# Shaping a nanobody against a DUF86 protein

A phenylalanine stands out from a helix of the target, a DUF86 domain-containing protein from Methanoculleus, offering an aromatic ring amid nonpolar and charged neighbours. We compare a ranked series of nanobody variants at this site. All structures and binding effects here are computed predictions, not experimental findings.

Target sequence: MVLHALLVSIQASIDIANHLIAASSSRRPETYRESFAILCDEGLIPEDLSVQLSDLAGFRNVLVHLYCRLDLDEVYGVLQDDLPVVNRYRDLVRAMLRDRLLPE

Starting nanobody: QLQLVESGGGLVQAGGSLRLSCTASGSTWIMGWFRQGPGKEREFVALIYWSGRRTHYADSVKGRFTISRDNAKNTLYLQMNSLKSEDTAVYYCAAFFDDVREDYGDPYWGKGTRVTVSS

A model of the two together, with the target as the first chain:
Amino acid sequence: MVLHALLVSIQASIDIANHLIAASSSRRPETYRESFAILCDEGLIPEDLSVQLSDLAGFRNVLVHLYCRLDLDEVYGVLQDDLPVVNRYRDLVRAMLRDRLLPE
Amino acid sequence: QLQLVESGGGLVQAGGSLRLSCTASGSTWIMGWFRQGPGKEREFVALIYWSGRRTHYADSVKGRFTISRDNAKNTLYLQMNSLKSEDTAVYYCAAFFDDVREDYGDPYWGKGTRVTVSS
Repeated sequence: MVLHALLVSIQASIDIANHLIAASSSRRPETYRESFAILCDEGLIPEDLSVQLSDLAGFRNVLVHLYCRLDLDEVYGVLQDDLPVVNRYRDLVRAMLRDRLLPE
Repeated sequence: QLQLVESGGGLVQAGGSLRLSCTASGSTWIMGWFRQGPGKEREFVALIYWSGRRTHYADSVKGRFTISRDNAKNTLYLQMNSLKSEDTAVYYCAAFFDDVREDYGDPYWGKGTRVTVSS
């Protein structure tokens, strides 16, 4: 339940990144780190957020493979630390879309 | 593909310390340490993000073990202090695959290094 919501939120962040990259760049990333780095290089997100989102996407991959081996305190810690990261990213994307910013 | 080589395992007395190293053949992202004791399933020990600033520890090792990394050397470390007999296990280095494709690749695993804690 809580774990599912976290995974859905991380996947949505990745999907948004891929959509924005397709709109602004001919590059095709092969890693989550590269996806957010491209957004940063294009000036669409700041560097600190790029690093934070990259770490979060990595943790999602950890959860997919090893969630039975992590306890709830570990997952809860990620939720407390990383929900603001997801919210900041969502707010930034909403502002981009409101400003009608298909990059030229 | 990526290769991980652990070192630093050995025999140590309870209360002692040991430092494990894991060298990767290339650039990595999320890395961690896992262990498997006799007759047990592989269990999580510690995890470190690429930035090195965020870490997670299993409750059983908090305050005794410290994970760290040196990205310039592609090397992951585990400093193990105040060792107990229940820490006896084969310790495995893991590097988690960072892939935007739908297929979630398996983590890369080292071959392990044995740690034996005697009383």

Numbering runs sequentially along each chain, without an antibody scheme. Every swap is in the binder.

## L47Q, Y49L and R54G

Binder L47 rests on target V62, binder Y49 lies against target D55 and F59, and binder R54 forms a salt bridge with target D82. When L47Q, Y49L and R54G are made together, predicted binding worsens, and the starting design stays.

No reliable bound structure emerges. Losing both nonpolar contact and a charge pair is a plausible cause.

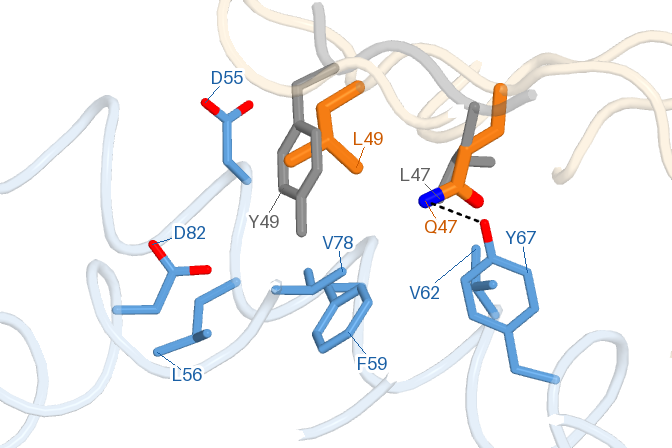
Y49L and L47Q near target D55, F59 and V62, with old side chains gray, new ones orange and target residues blue. These views use one predicted model apiece and draw its polar contacts as dashes; the text goes by what most predictions agree on, which may be fewer bonds.

## Y104R, G105E and P107A

Binder Y104 touches target R60 and V64 and hydrogen-bonds to that arginine. Binder G105 makes a backbone hydrogen bond with target H65, which binder P107 also touches. If Y104R, G105E and P107A are applied, binding is expected to go down, so none is kept.

The variant cannot be placed with confidence. Replacing both glycine and proline may reshape the loop.

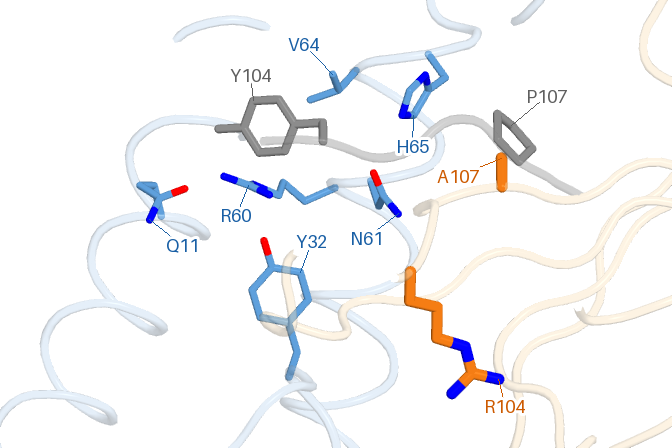
Y104R and P107A, laid onto the earlier design's pose, near target R60, V64 and H65.

## F97R and Y104W

Binder F97 has a backbone hydrogen bond with target N61, while binder Y104 meets target R60 and V64. The thing to know about F97R with Y104W is that the predicted interaction stays about the same. Neither is kept.

Binder R97 makes no lasting contact. Binder W104 preserves the packing and exchanges the hydrogen bond to target R60 for a backbone one with H65. Gains and losses probably cancel.

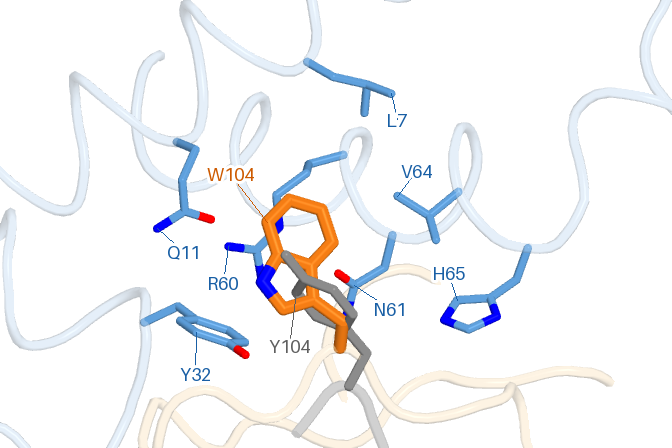
Y104W beside target R60, V64 and H65.

## F96W, Y104E and P107Y

Binder F96 covers target V62 and L66, while binder Y104 and P107 lie along target R60, V64 and H65. In this model, F96W, Y104E and P107Y appear to leave the nanobody worse at binding, and they are dropped.

The new contacts are uncertain. Larger rings at binder positions 96 and 107 may crowd the helix, but no swap is tested alone.

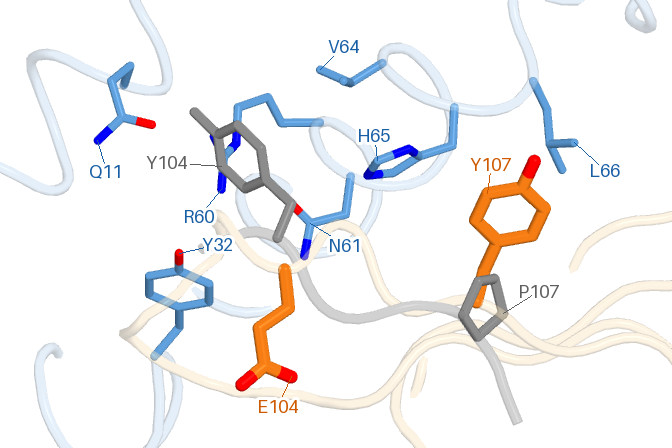
Y104E and P107Y near target R60, V64, H65 and L66.

## D98H and G105L

Binder D98 sits against target T31 and Y32 and hydrogen-bonds to the target backbone at Y32 and R33. Binder G105 bonds through its backbone to target H65. Swapped into the best design so far, D98H and G105L impair predicted binding and are set aside.

There is no dependable pose to inspect. A carboxylate suits backbone NH groups, which histidine may serve poorly, and leucine may not fit where glycine does.

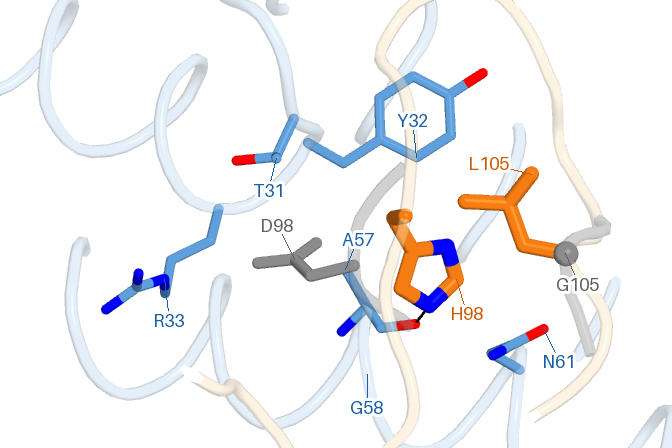
D98H and G105L with target T31, Y32, R33 and N61.

## L47D, R101N and Y104P

Binder L47 touches target V62, binder R101 has no steady partner, and binder Y104 meets target R60 and V64. The predicted consequence of L47D, R101N and Y104P is far worse binding, so they go no further.

The binding geometry is unresolved. A charge beside valine and a proline restricting the loop are both plausible costs.

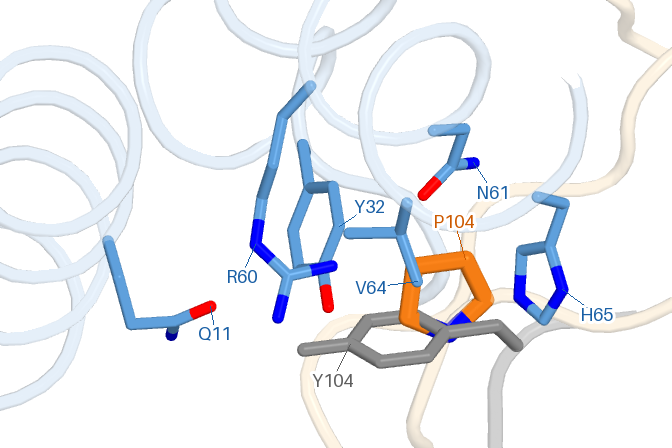
Y104P near target R60, V64 and H65.

## W29Q, L47I and W50Y

Binder W29 lies against target R33 and S54, hydrogen-bonding to the serine's backbone. Binder L47 meets target V62, and binder W50 grazes target R33 and D55. If W29Q, L47I and W50Y are applied, predicted binding stays roughly flat, and none is adopted.

Binder Q29 keeps the hydrogen bond and touches target G58. Binder Y50 settles against target R33, perhaps offsetting the loose fit of binder I47 at target F59 and V62.

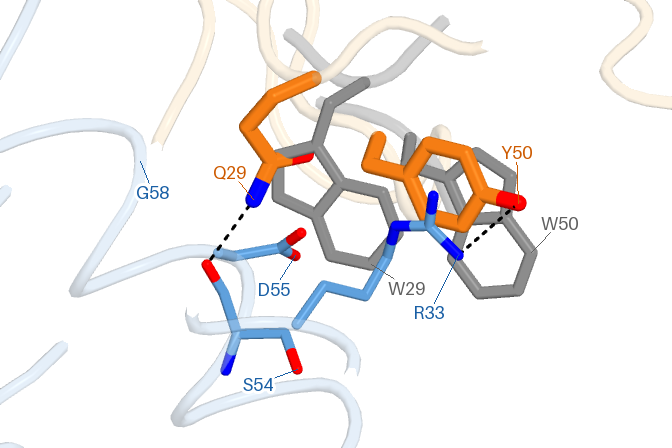
W29Q and W50Y beside target R33, S54, D55 and G58.

## F97Y, D98P and Y104F

Binder F97, D98 and Y104 hydrogen-bond respectively with target N61, the backbone of Y32 and R33, and R60. The point about F97Y, D98P and Y104F is that they weaken the modelled interaction. The starting design stays.

No trustworthy pose results. Proline lacks aspartate's carboxylate and phenylalanine lacks tyrosine's hydroxyl, so lost hydrogen bonds may contribute.

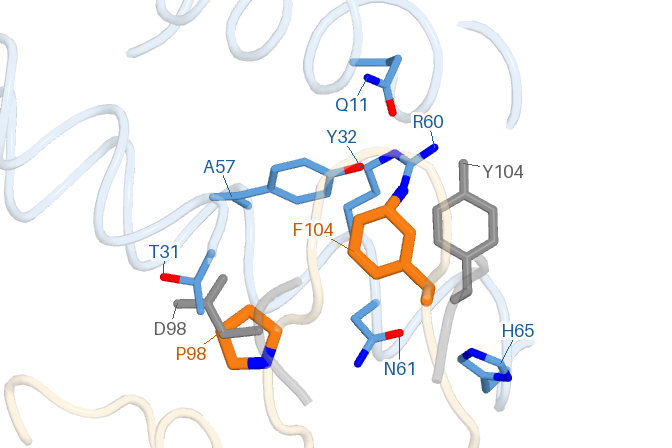
Y104F and D98P near target T31, Y32 and R60.

## W29D and Y104E

Binder W29 leans on target R33 and S54, and binder Y104 on target R60 and V64. In this model, W29D and Y104E appear to leave the nanobody no better or worse at binding. Neither carries forward.

Binder D29 forms a salt bridge with target R33, while binder E104 retains only target V64. The charge pair may compensate for lost packing, and neither ring seems indispensable.

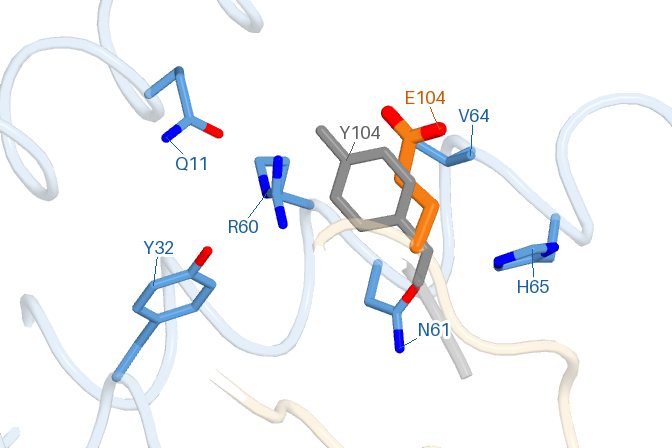
Y104E beside target R60 and V64.

## S51T, D98L and P107L

Binder S51 hydrogen-bonds to target D55, binder D98 bonds to the target backbone at Y32 and R33, and binder P107 touches target H65. Introduced into the best design so far, S51T, D98L and P107L impair computed binding and are discarded.

The pose is uncertain. Leucine's side chain cannot accept aspartate's hydrogen bonds, a likely cost, though the other swaps may contribute.

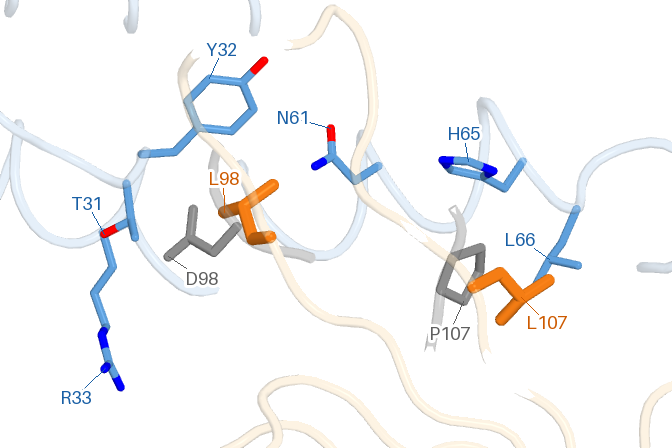
D98L and P107L near target Y32, R33, H65 and L66.

## R54K and F97A

Binder R54 pairs with target D82, and binder F97 has its backbone hydrogen bond with target N61. With R54K and F97A, predicted binding holds about level, and the starting design remains.

Binder K54 keeps the salt bridge, suggesting that either positive side chain serves. Binder A97 has no steady partner, so the ring there seems to matter little.

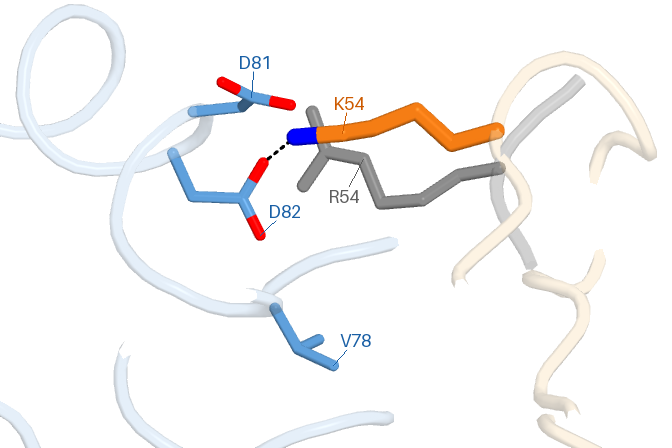
R54K beside target V78, D81 and D82.

## S27Q, D99W and P107S

Binder S27 brushes target R33, binder D99 makes a backbone hydrogen bond with target Y32, and binder P107 rests on target H65. If S27Q, D99W and P107S are applied, expected binding goes down, and all are dropped.

New contacts cannot be assigned reliably. Tryptophan's bulk or the loss of proline's rigidity could disturb the loop.

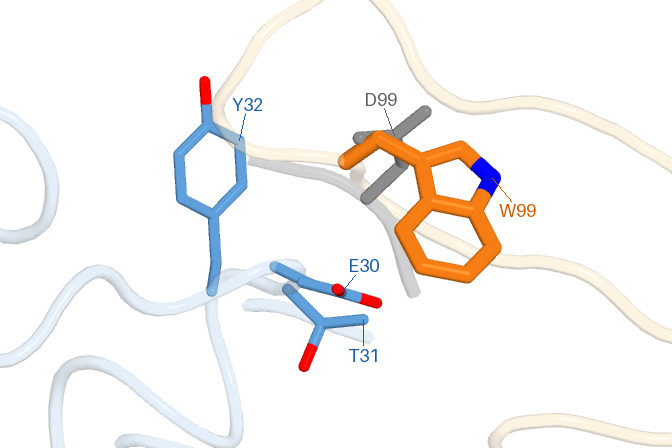
D99W near target E30, T31 and Y32.

## Y49A, H56Y and Y104E

Binder Y49 contacts target D55 and F59, binder H56 hydrogen-bonds to target E74, and binder Y104 meets target R60 and V64. The thing to know about Y49A, H56Y and Y104E is that they leave predicted binding about where it is. None is kept.

Binder A49 still touches target D55, and binder E104 only grazes target H65. Binder Y56 lies against target F59 and V78, possibly replacing the lost packing.

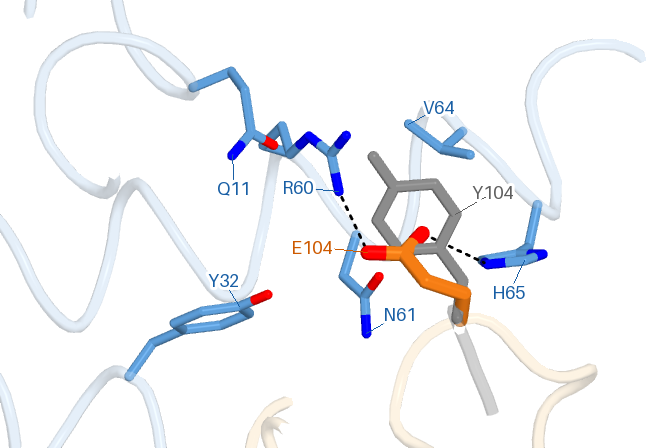
Y104E near target R60, V64 and H65.

## S27T, L47F and D106E

Binder L47 rests on target V62, while binder S27 and D106 only skim target R33 and H65 respectively. In this model, S27T, L47F and D106E appear to leave the nanobody better at binding. This becomes the best design so far.

Binder F47 meets target F59, binder E106 lies against target H65, and binder T27 remains peripheral. Elsewhere, binder E41 gains a salt bridge with target R69. Together these may outweigh the hydrogen bonds lost at target R60 and N61.

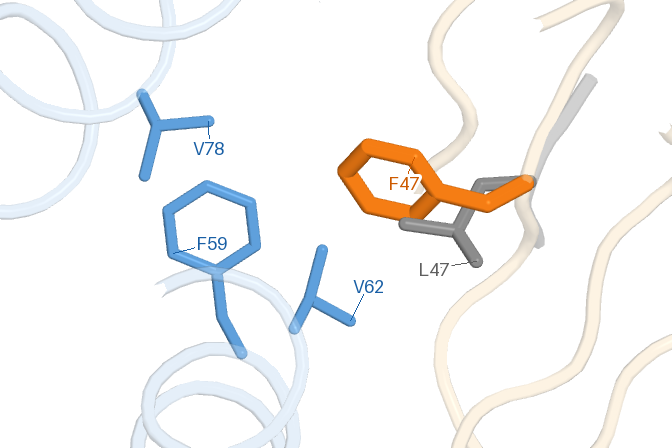
L47F beside target F59, V62 and V78.

## Y49A and D103P

Binder Y49 now hydrogen-bonds to target D82 besides touching D55 and F59, while binder D103 hardly reaches target Y32 and R60. Swapped into the best design so far, Y49A and D103P boost predicted binding, and both carry forward.

Binder P103 sits against target Y32 and makes backbone hydrogen bonds with target R60 and N61. Binder A49 keeps target D55, while binder R54 and H56 reach target F59. Proline may steady the loop while alanine makes room for its neighbours, but their contributions cannot be separated.

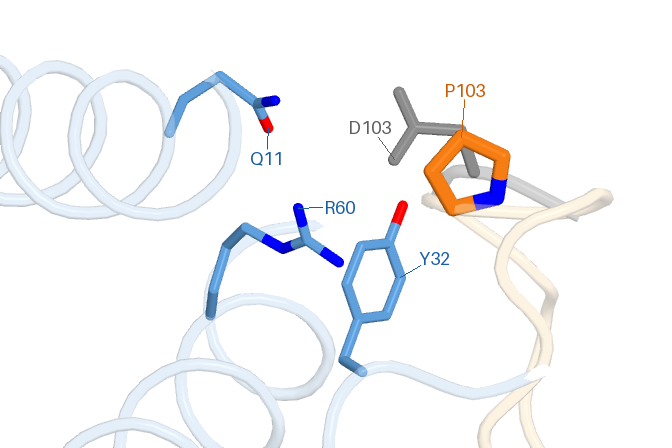
D103P near target Q11, Y32 and R60.

## F47L, F97L and E106K

Binder F47 now only brushes target F59, binder F97 has no steady partner, and binder E106 lies against target H65. With F47L, F97L and E106K, predicted binding improves, and all three are kept.

The restored binder L47 contacts both target F59 and V62, so leucine may fit these surroundings better. Binder K106 still touches target H65 and binder L97 remains unengaged, so contacts do not explain any part those swaps play.

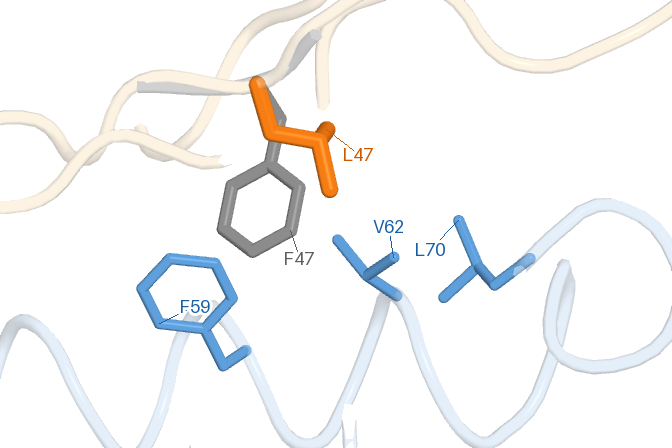
F47L beside target F59, V62 and L70.

## The resulting design

The overall best carries S27T, Y49A, F97L, D103P and D106K relative to the start. Its predicted binding is far better, although confidence in the modelled interface is moderate.

Final sequence: QLQLVESGGGLVQAGGSLRLSCTASGTTWIMGWFRQGPGKEREFVALIAWSGRRTHYADSVKGRFTISRDNAKNTLYLQMNSLKSEDTAVYYCAAFLDDVREPYGKPYWGKGTRVTVSS

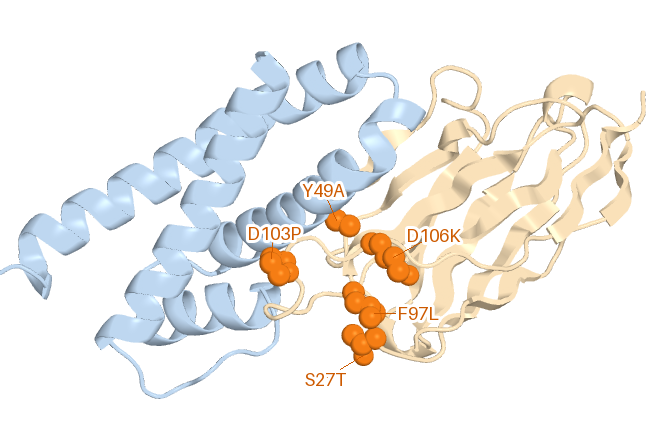
The whole final complex, with the target pale blue, the binder pale orange and side chains that differ from the start as orange spheres.

## What this target wants

The predictions favor nonpolar cover for target F59, V62 and L66, supplied by binder I30, F34, L47 and F96, with a small alanine at binder position 49. Around that patch they favor complementary charges: positive at binder 54 for target D82, and negative at binder 41 for target R69.

In the binder's long loop, they favor D98 against the target backbone at Y32 and R33, P103 beside target R60, and G105, a long side chain at 106 and P107 around target H65. Binder positions 29, 97 and 104 tolerate some variety.

They argue against polar or charged side chains at binder 47 and against replacing binder D98, G105 or P107. Every variant with such a swap has worse predicted binding, though each carries other swaps too.